# Shaping a nanobody against a YciI family protein

The surface covered by this binder combines β-strands, neighbouring helices and short loops, with hydrophobic side chains lying among charged ones. It belongs to a YciI family protein from Demequina, and the binder is a 117-residue nanobody. Every structure and every verdict on binding here is predicted by computation, not measured.

The target sequence, possibly one domain of the full protein: MPAFLIAAHHRGDNPFNLAVDKDPVWADLVALDTDLREAGALIFSRGLHGPDATVSMRIASDLTLAEAPGPLQDEEHWLSGMWLLECADMDEALAWGRRAARAHRCDVEVRPFQGPIPGLTEAAHRASGR

The starting nanobody: QVQLQESGGGLVQAGGSLRLSCKASGIILSDYITTWYRQAPGKERELVALIETGGGTATVDSVKGRFTISRDNVQNTVYLEMNNLKPEDTAVYYCNAFNPFELLKYWGQGTQVTVSS

Computed backbone of the complex, before any changes:
């Protein structure tokens, strides 16, 4: 079964930050998690620390490294977390991506893995106690 | 066990200042979106300010320029600096920690802020 990354990207003006009541966000995220687990599609979900905890390393043609605090590309729009899915195809992954974006009120990218990951779903079920 | 402990509330005259603290045990606050809410008697609870896991902050318009949220990761504590306080700022202030990916949320017990005219 193919695997997909739903990468959440945060920005300061996310609808999440603008919402005066987080109870609907919580309810939508619980519903998403419930439905993902019932479909057997969720491998895991995890948040990441932001730009302040990031170190970038740029490789030169002579193989020397330039290391710097902060992300490689965009300090105002950064990878904040992810859902790792195993589902039938890209159309299903996109449907989950739309729900994740709406539930979290944040931007997402949906990206397929280059190939299937053998045994990944079974390992995730053991870790979750399911 | 997870605990959020608010402190720093009290009685203050209009124009005064207070610093609220939310100290966490059992979790690392930098893994959470931390939010200050307030609730005045007979009113709905409302968001005041938040700090993201990455350190970015947001405040509602009614307190913008007067309140500042910050985090000390060494002390595992989030602060709300409240300046130029007004009687309408009178409320119980609550700390909330929220992780949308692990679906964890925790509330403190609240601290009373009373601003006399």

Residues are numbered sequentially along each chain, without an antibody numbering scheme. All mutations are in the nanobody, and each mutant is made from the running best and compared with it.

At the start, the nanobody's CDR1 hydrogen-bonds to target H49, its CDR2 touches target H10, N17 and W78, and its CDR3 spans the strands and the helix carrying target W26.

## The CDR3 tip and its surroundings

What happens when CDR3 receives F101S and L104F?

The mutant underperforms in silico by a wide margin. Binder F101 normally nestles among target A8, S45 to G47, S80 to W83 and H104, with a backbone hydrogen bond to S45, whereas binder L104 only grazes target W26. The mutant cannot be placed reliably, so its contacts are unknown. Removing the well-surrounded ring is the likelier cause, though the mutations are not separated. The starting design stays.

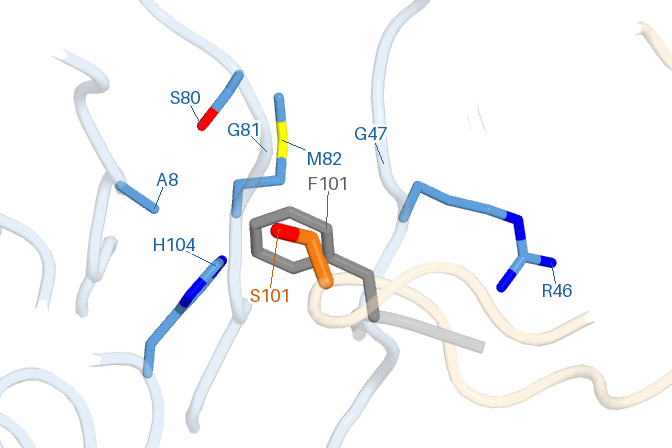
F101S near target A8, R46, M82 and H104, with the old side chain gray, the new one orange and target residues blue. Throughout, dashed lines are the polar contacts of just the one model drawn; the text goes by what most predictions agree on, which may be fewer bonds.

How does the CDR3 pair P100Y and L103I fare?

The modelled interface deteriorates, and neither mutation is kept. Tyrosine leaves proline's partner, target H104, for F16, V25 and L29, while isoleucine retains leucine's contacts with target W26, L29 and D33 and adds V30. However, binder F98 loses target F16 and V25, and binder L50 loses N17. The bulky tyrosine may be displacing its neighbours.

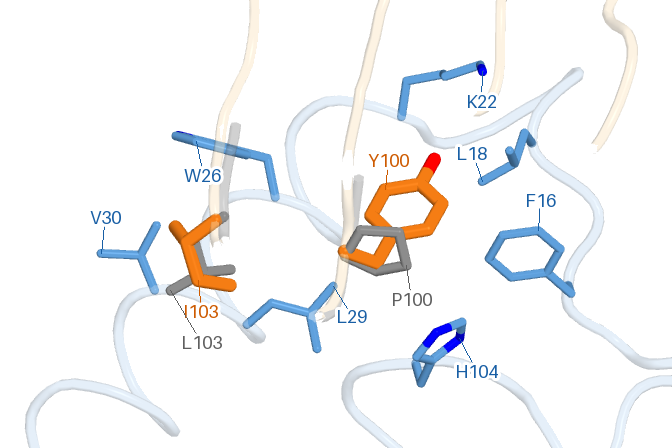
P100Y and L103I beside target F16, W26, L29, V30 and H104.

What comes of L50I in CDR2 together with P100L in CDR3?

This mutant outperforms the starting design in silico and becomes the running best. L100 trades target H104 for F16, V25, W26 and L29, a hydrophobic patch that should suit leucine. Position 50 moves from target N17 to V20 and K22.

The whole pose shifts too. Binder Y37 gains a hydrogen bond to target D23, binder A58 reaches V20, and binder F98 reaches K22. Meanwhile, binder I33 leaves target F16, and binder E52 loses its hydrogen bonds to H10 and N17. Neither mutation can take sole credit.

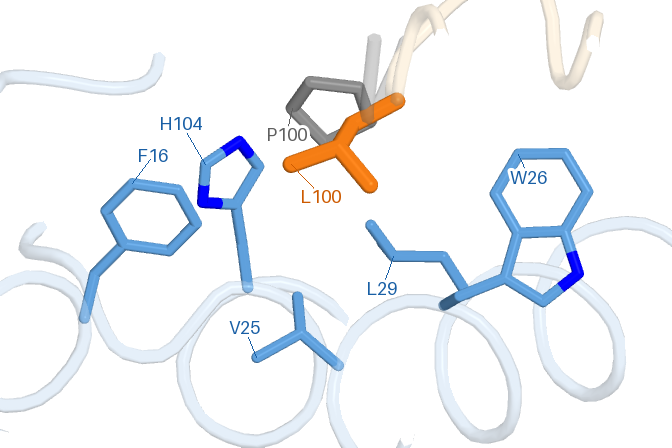
P100L with target F16, V25, W26, L29 and H104.

What is the effect of N99Q and F101W in CDR3?

The pair underperforms in silico and is dropped. Position 99 only skims target W26 with either side chain. Tryptophan keeps most of phenylalanine's neighbours but loses target S45, including the backbone hydrogen bond, and binder L103 parts from target W26. New contacts from binder L47 to target D21 and binder K105 to target D23 evidently do not compensate. The larger ring may fit the pocket less well.

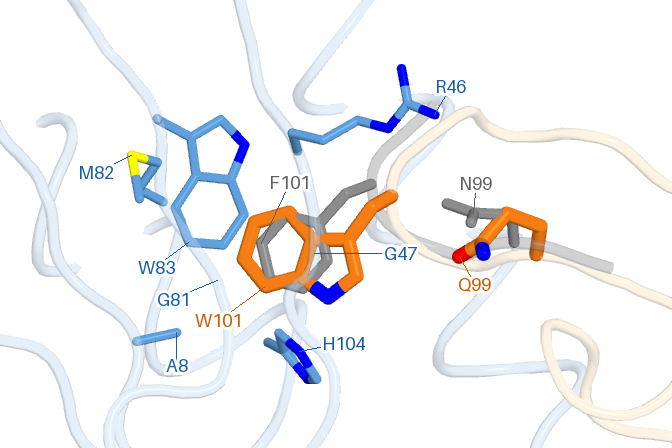
F101W and N99Q near target A8, R46, M82, W83 and H104.

## Along CDR3, facing the helix and strands

How does the interface respond to L100S with K105L?

It deteriorates sharply in the model, so both are discarded. Serine abandons the hydrophobic patch to hydrogen-bond with target H104, while position 105 still touches target W26 but loses its charge. Binder I33 returns to target F16, and the contacts of binder Y37, A58 and F98 with target D23, V20 and K22 vanish. This suggests a slide back toward the starting pose.

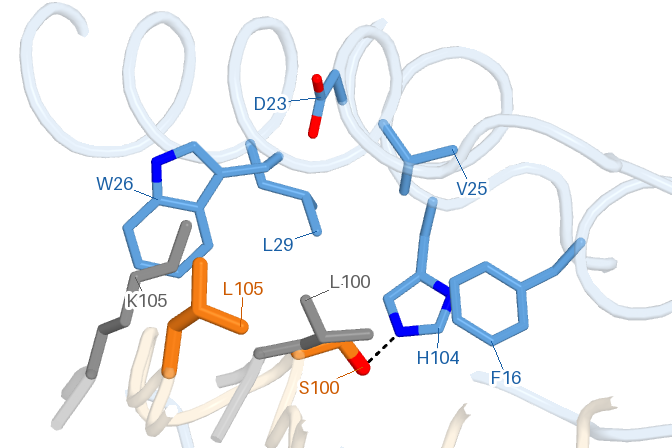
L100S and K105L alongside target F16, D23, W26, L29 and H104.

What does K105R do at the far end of CDR3?

In silico, the mutant is about level with the running best, which stays. Arginine keeps lysine's contact with target W26 and adds a salt bridge to D23, and binder L47 picks up target D21. These contacts look favorable and do not explain the lack of a gain.

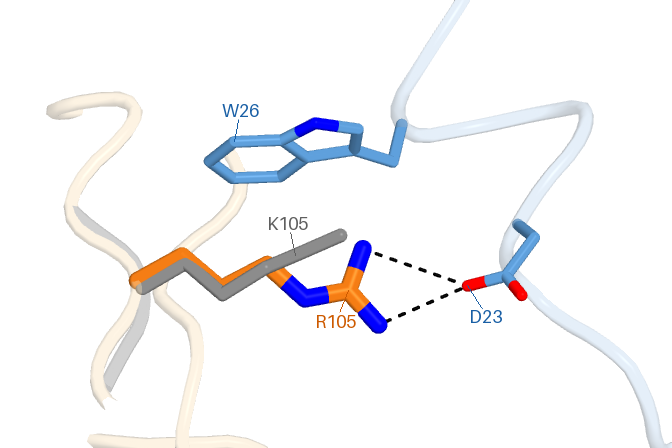
K105R with target D23 and W26.

Where do F98M and L103I, either side of the CDR3 tip, lead?

The modelled interface improves, and both are carried forward. Methionine keeps target W26 but gives up phenylalanine's contact with K22. Isoleucine meets the same target residues as leucine does in this pose: W26, L29, V30 and D33. Binder L47 gains target D21, while binder L100 loses V25. A better fit of shape around W26 is plausible, but the contacts do not show which mutation helps.

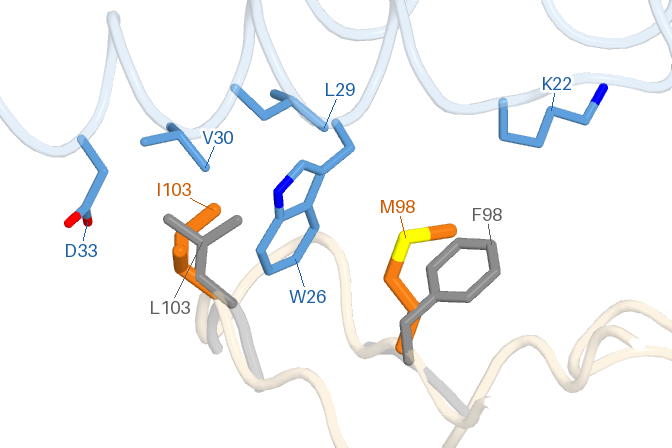
F98M and L103I beside target K22, W26, L29, V30 and D33.

What follows from E102Y in CDR3?

The mutant underperforms heavily in silico and is set aside. Glutamate forms a salt bridge with target R46. Tyrosine still lies against that arginine and hydrogen-bonds to it, but carries no charge. With no other contacts changing, the charge pairing appears to be what matters.

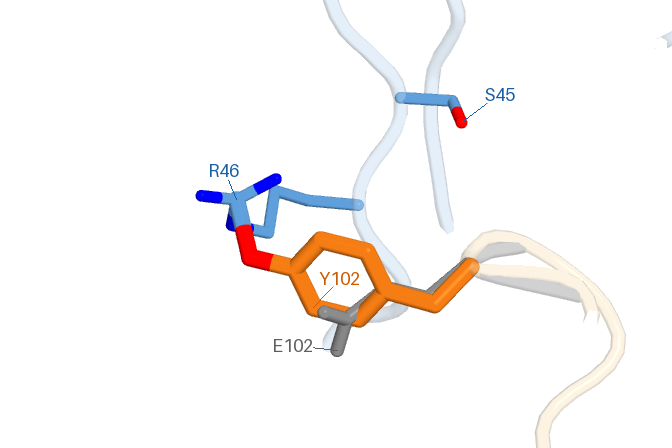
E102Y next to target S45 and R46.

How do F101S and I103Q behave together in CDR3?

Here the modelled interface deteriorates severely, and the running best stands. Polar side chains replace both the ring in the strand pocket and the isoleucine against target W26, L29 and V30, and no dependable pose emerges. Both mutants containing F101S end this way, which implicates it, although it is never tested alone.

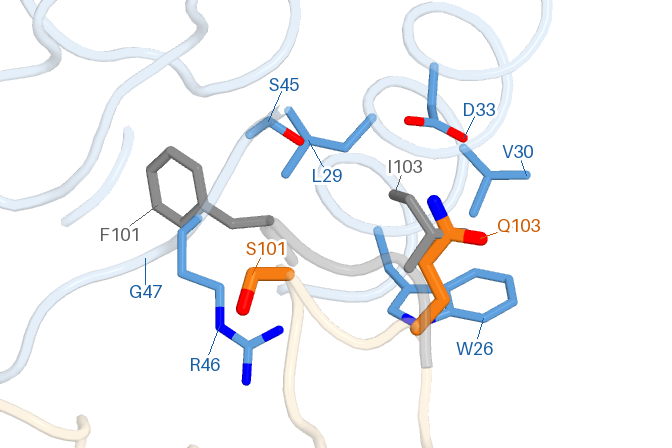
F101S and I103Q near target W26, L29, D33, S45 and R46.

What does L100S do by itself?

It underperforms in silico, so leucine stays. Serine again turns to hydrogen-bond with target H104, leaving F16, W26 and L29. Binder I33 regains target F16, but binder Y37 loses D23, binder L47 loses D21, and binder F101 loses M82. This single mutation suggests that leucine both covers the hydrophobic patch and steadies the wider pose.

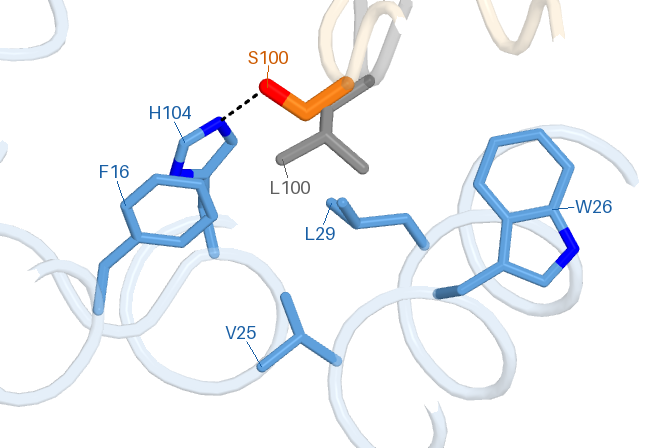
L100S with target F16, V25, W26, L29 and H104.

What does K105R do with M98 and I103 in place?

This time it outperforms the running best in silico and is adopted. As before, arginine adds a salt bridge to target D23 while staying against W26, a natural role for a flat, positive group between an acid and an aromatic ring. The contacts do not explain the different outcome, so the benefit may depend on the surrounding residues.

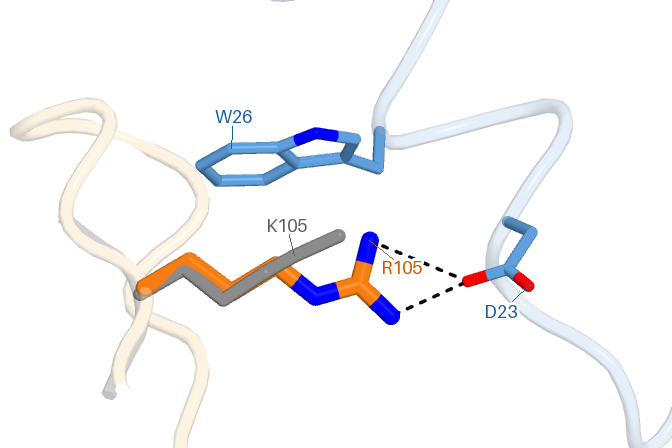
K105R beside target D23 and W26.

## The helix face around target W26 and L29

What is the result of I103Y in CDR3?

The modelled interface deteriorates markedly, and isoleucine is retained. Tyrosine keeps target L29 and D33 and hydrogen-bonds to W83, but lets go of W26 and V30. Binder I50 also loses target V20. The ring seems too long to lie where isoleucine does.

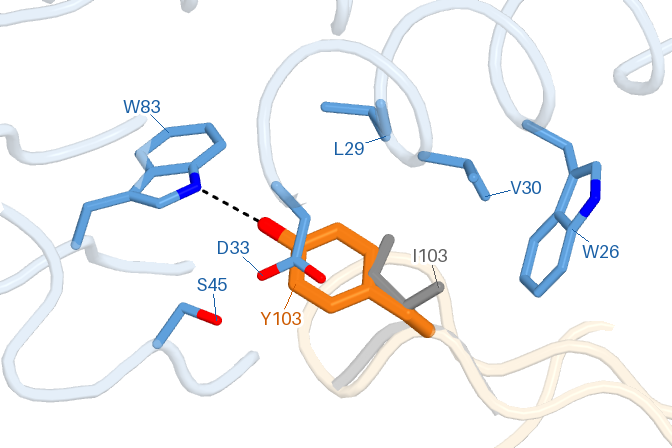
I103Y among target W26, L29, V30, D33 and W83.

How does E52Q in CDR2 combine with L100F in CDR3?

This mutant underperforms in silico and is not kept. Glutamine forfeits the salt bridge that E52 now makes with target K22, and only brushes F16, N17 and K22. Phenylalanine keeps leucine's partners and adds target K22 and V25. Binder I33 and F101 gain target F16 and S80, respectively, while binder I50 loses V20. The lost charge, the extra bulk or both could be responsible.

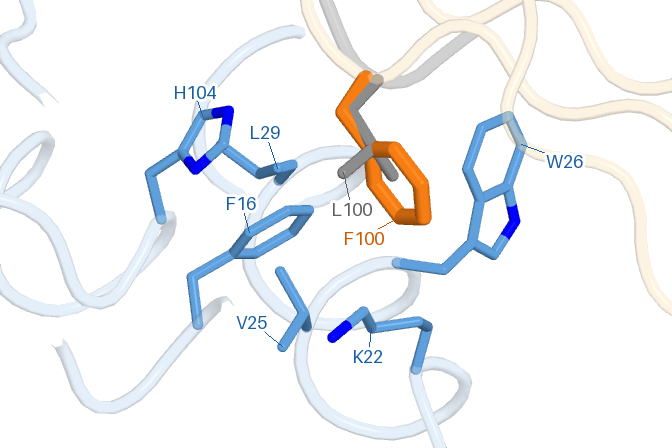
L100F with target F16, K22, V25, W26 and L29.

What happens with I103K?

It falls far below the running best in silico and is dropped. Lysine forms a salt bridge with target D33 and still touches W26 and V30, but loses L29. Binder I50 loses target V20, and binder F101 loses A8. The charge pair apparently cannot repay the loss of a snug hydrophobic fit.

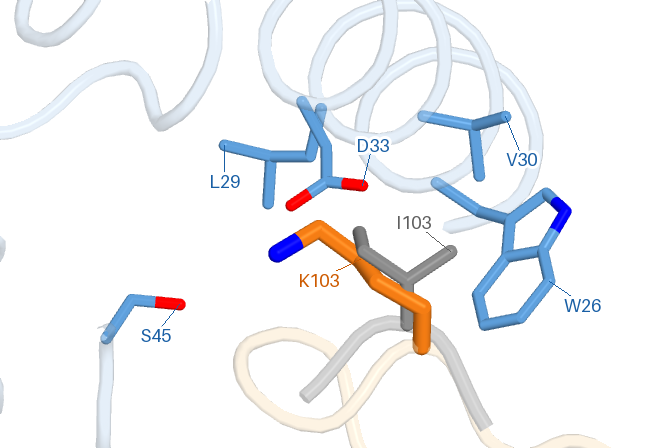
I103K near target W26, L29, V30 and D33.

And what about I103V?

The modelled interface holds roughly steady, and the running best is unchanged. Valine keeps target W26, V30 and D33 but loses L29, while binder F101 exchanges side-chain contact with target S45 for S80. Since losing L29 is tolerated here, compact hydrophobic character probably matters more than that particular contact.

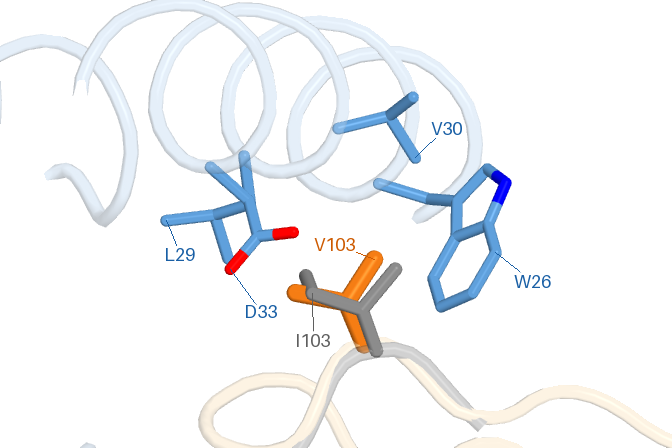
I103V with target W26, L29, V30 and D33.

## What the target asks of a binder

The best design overall carries L50I, F98M, P100L, L103I and K105R. It far outperforms the starting nanobody in silico, and its interface is predicted with confidence.

Its sequence: QVQLQESGGGLVQAGGSLRLSCKASGIILSDYITTWYRQAPGKERELVAIIETGGGTATVDSVKGRFTISRDNVQNTVYLEMNNLKPEDTAVYYCNAMNLFEILRYWGQGTQVTVSS

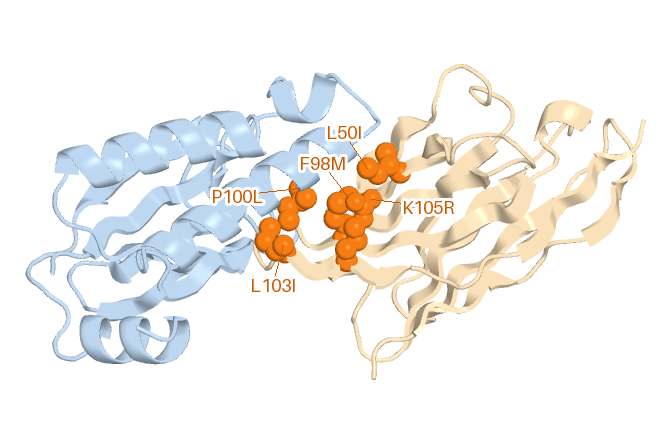
The whole final complex, with the target pale blue, the binder pale orange and side chains that differ from the start as orange spheres.

The predictions favor a hydrophobic CDR3 core. Binder position 101 is best served by phenylalanine in the pocket around target A8, M82 and W83. Position 100 suits leucine against target F16, W26 and L29, and position 103 takes a compact aliphatic residue, isoleucine or valine, against W26 and V30. M98 and I50 belong to the favored design, though neither is tested alone.

Around that core, the predictions favor complementary charges: binder E102 opposite target R46 and, in the final setting, binder R105 opposite target D23. Keeping binder E52 opposite target K22 is more tentatively supported.

They disfavor serine at 100, tyrosine at 102, and tyrosine or lysine at 103. Serine or tryptophan at 101 and aromatic rings at 100 also fare poorly, though only in double mutants. On this surface, a new hydrogen bond or salt bridge is not predicted to make up for disturbing the hydrophobic fit.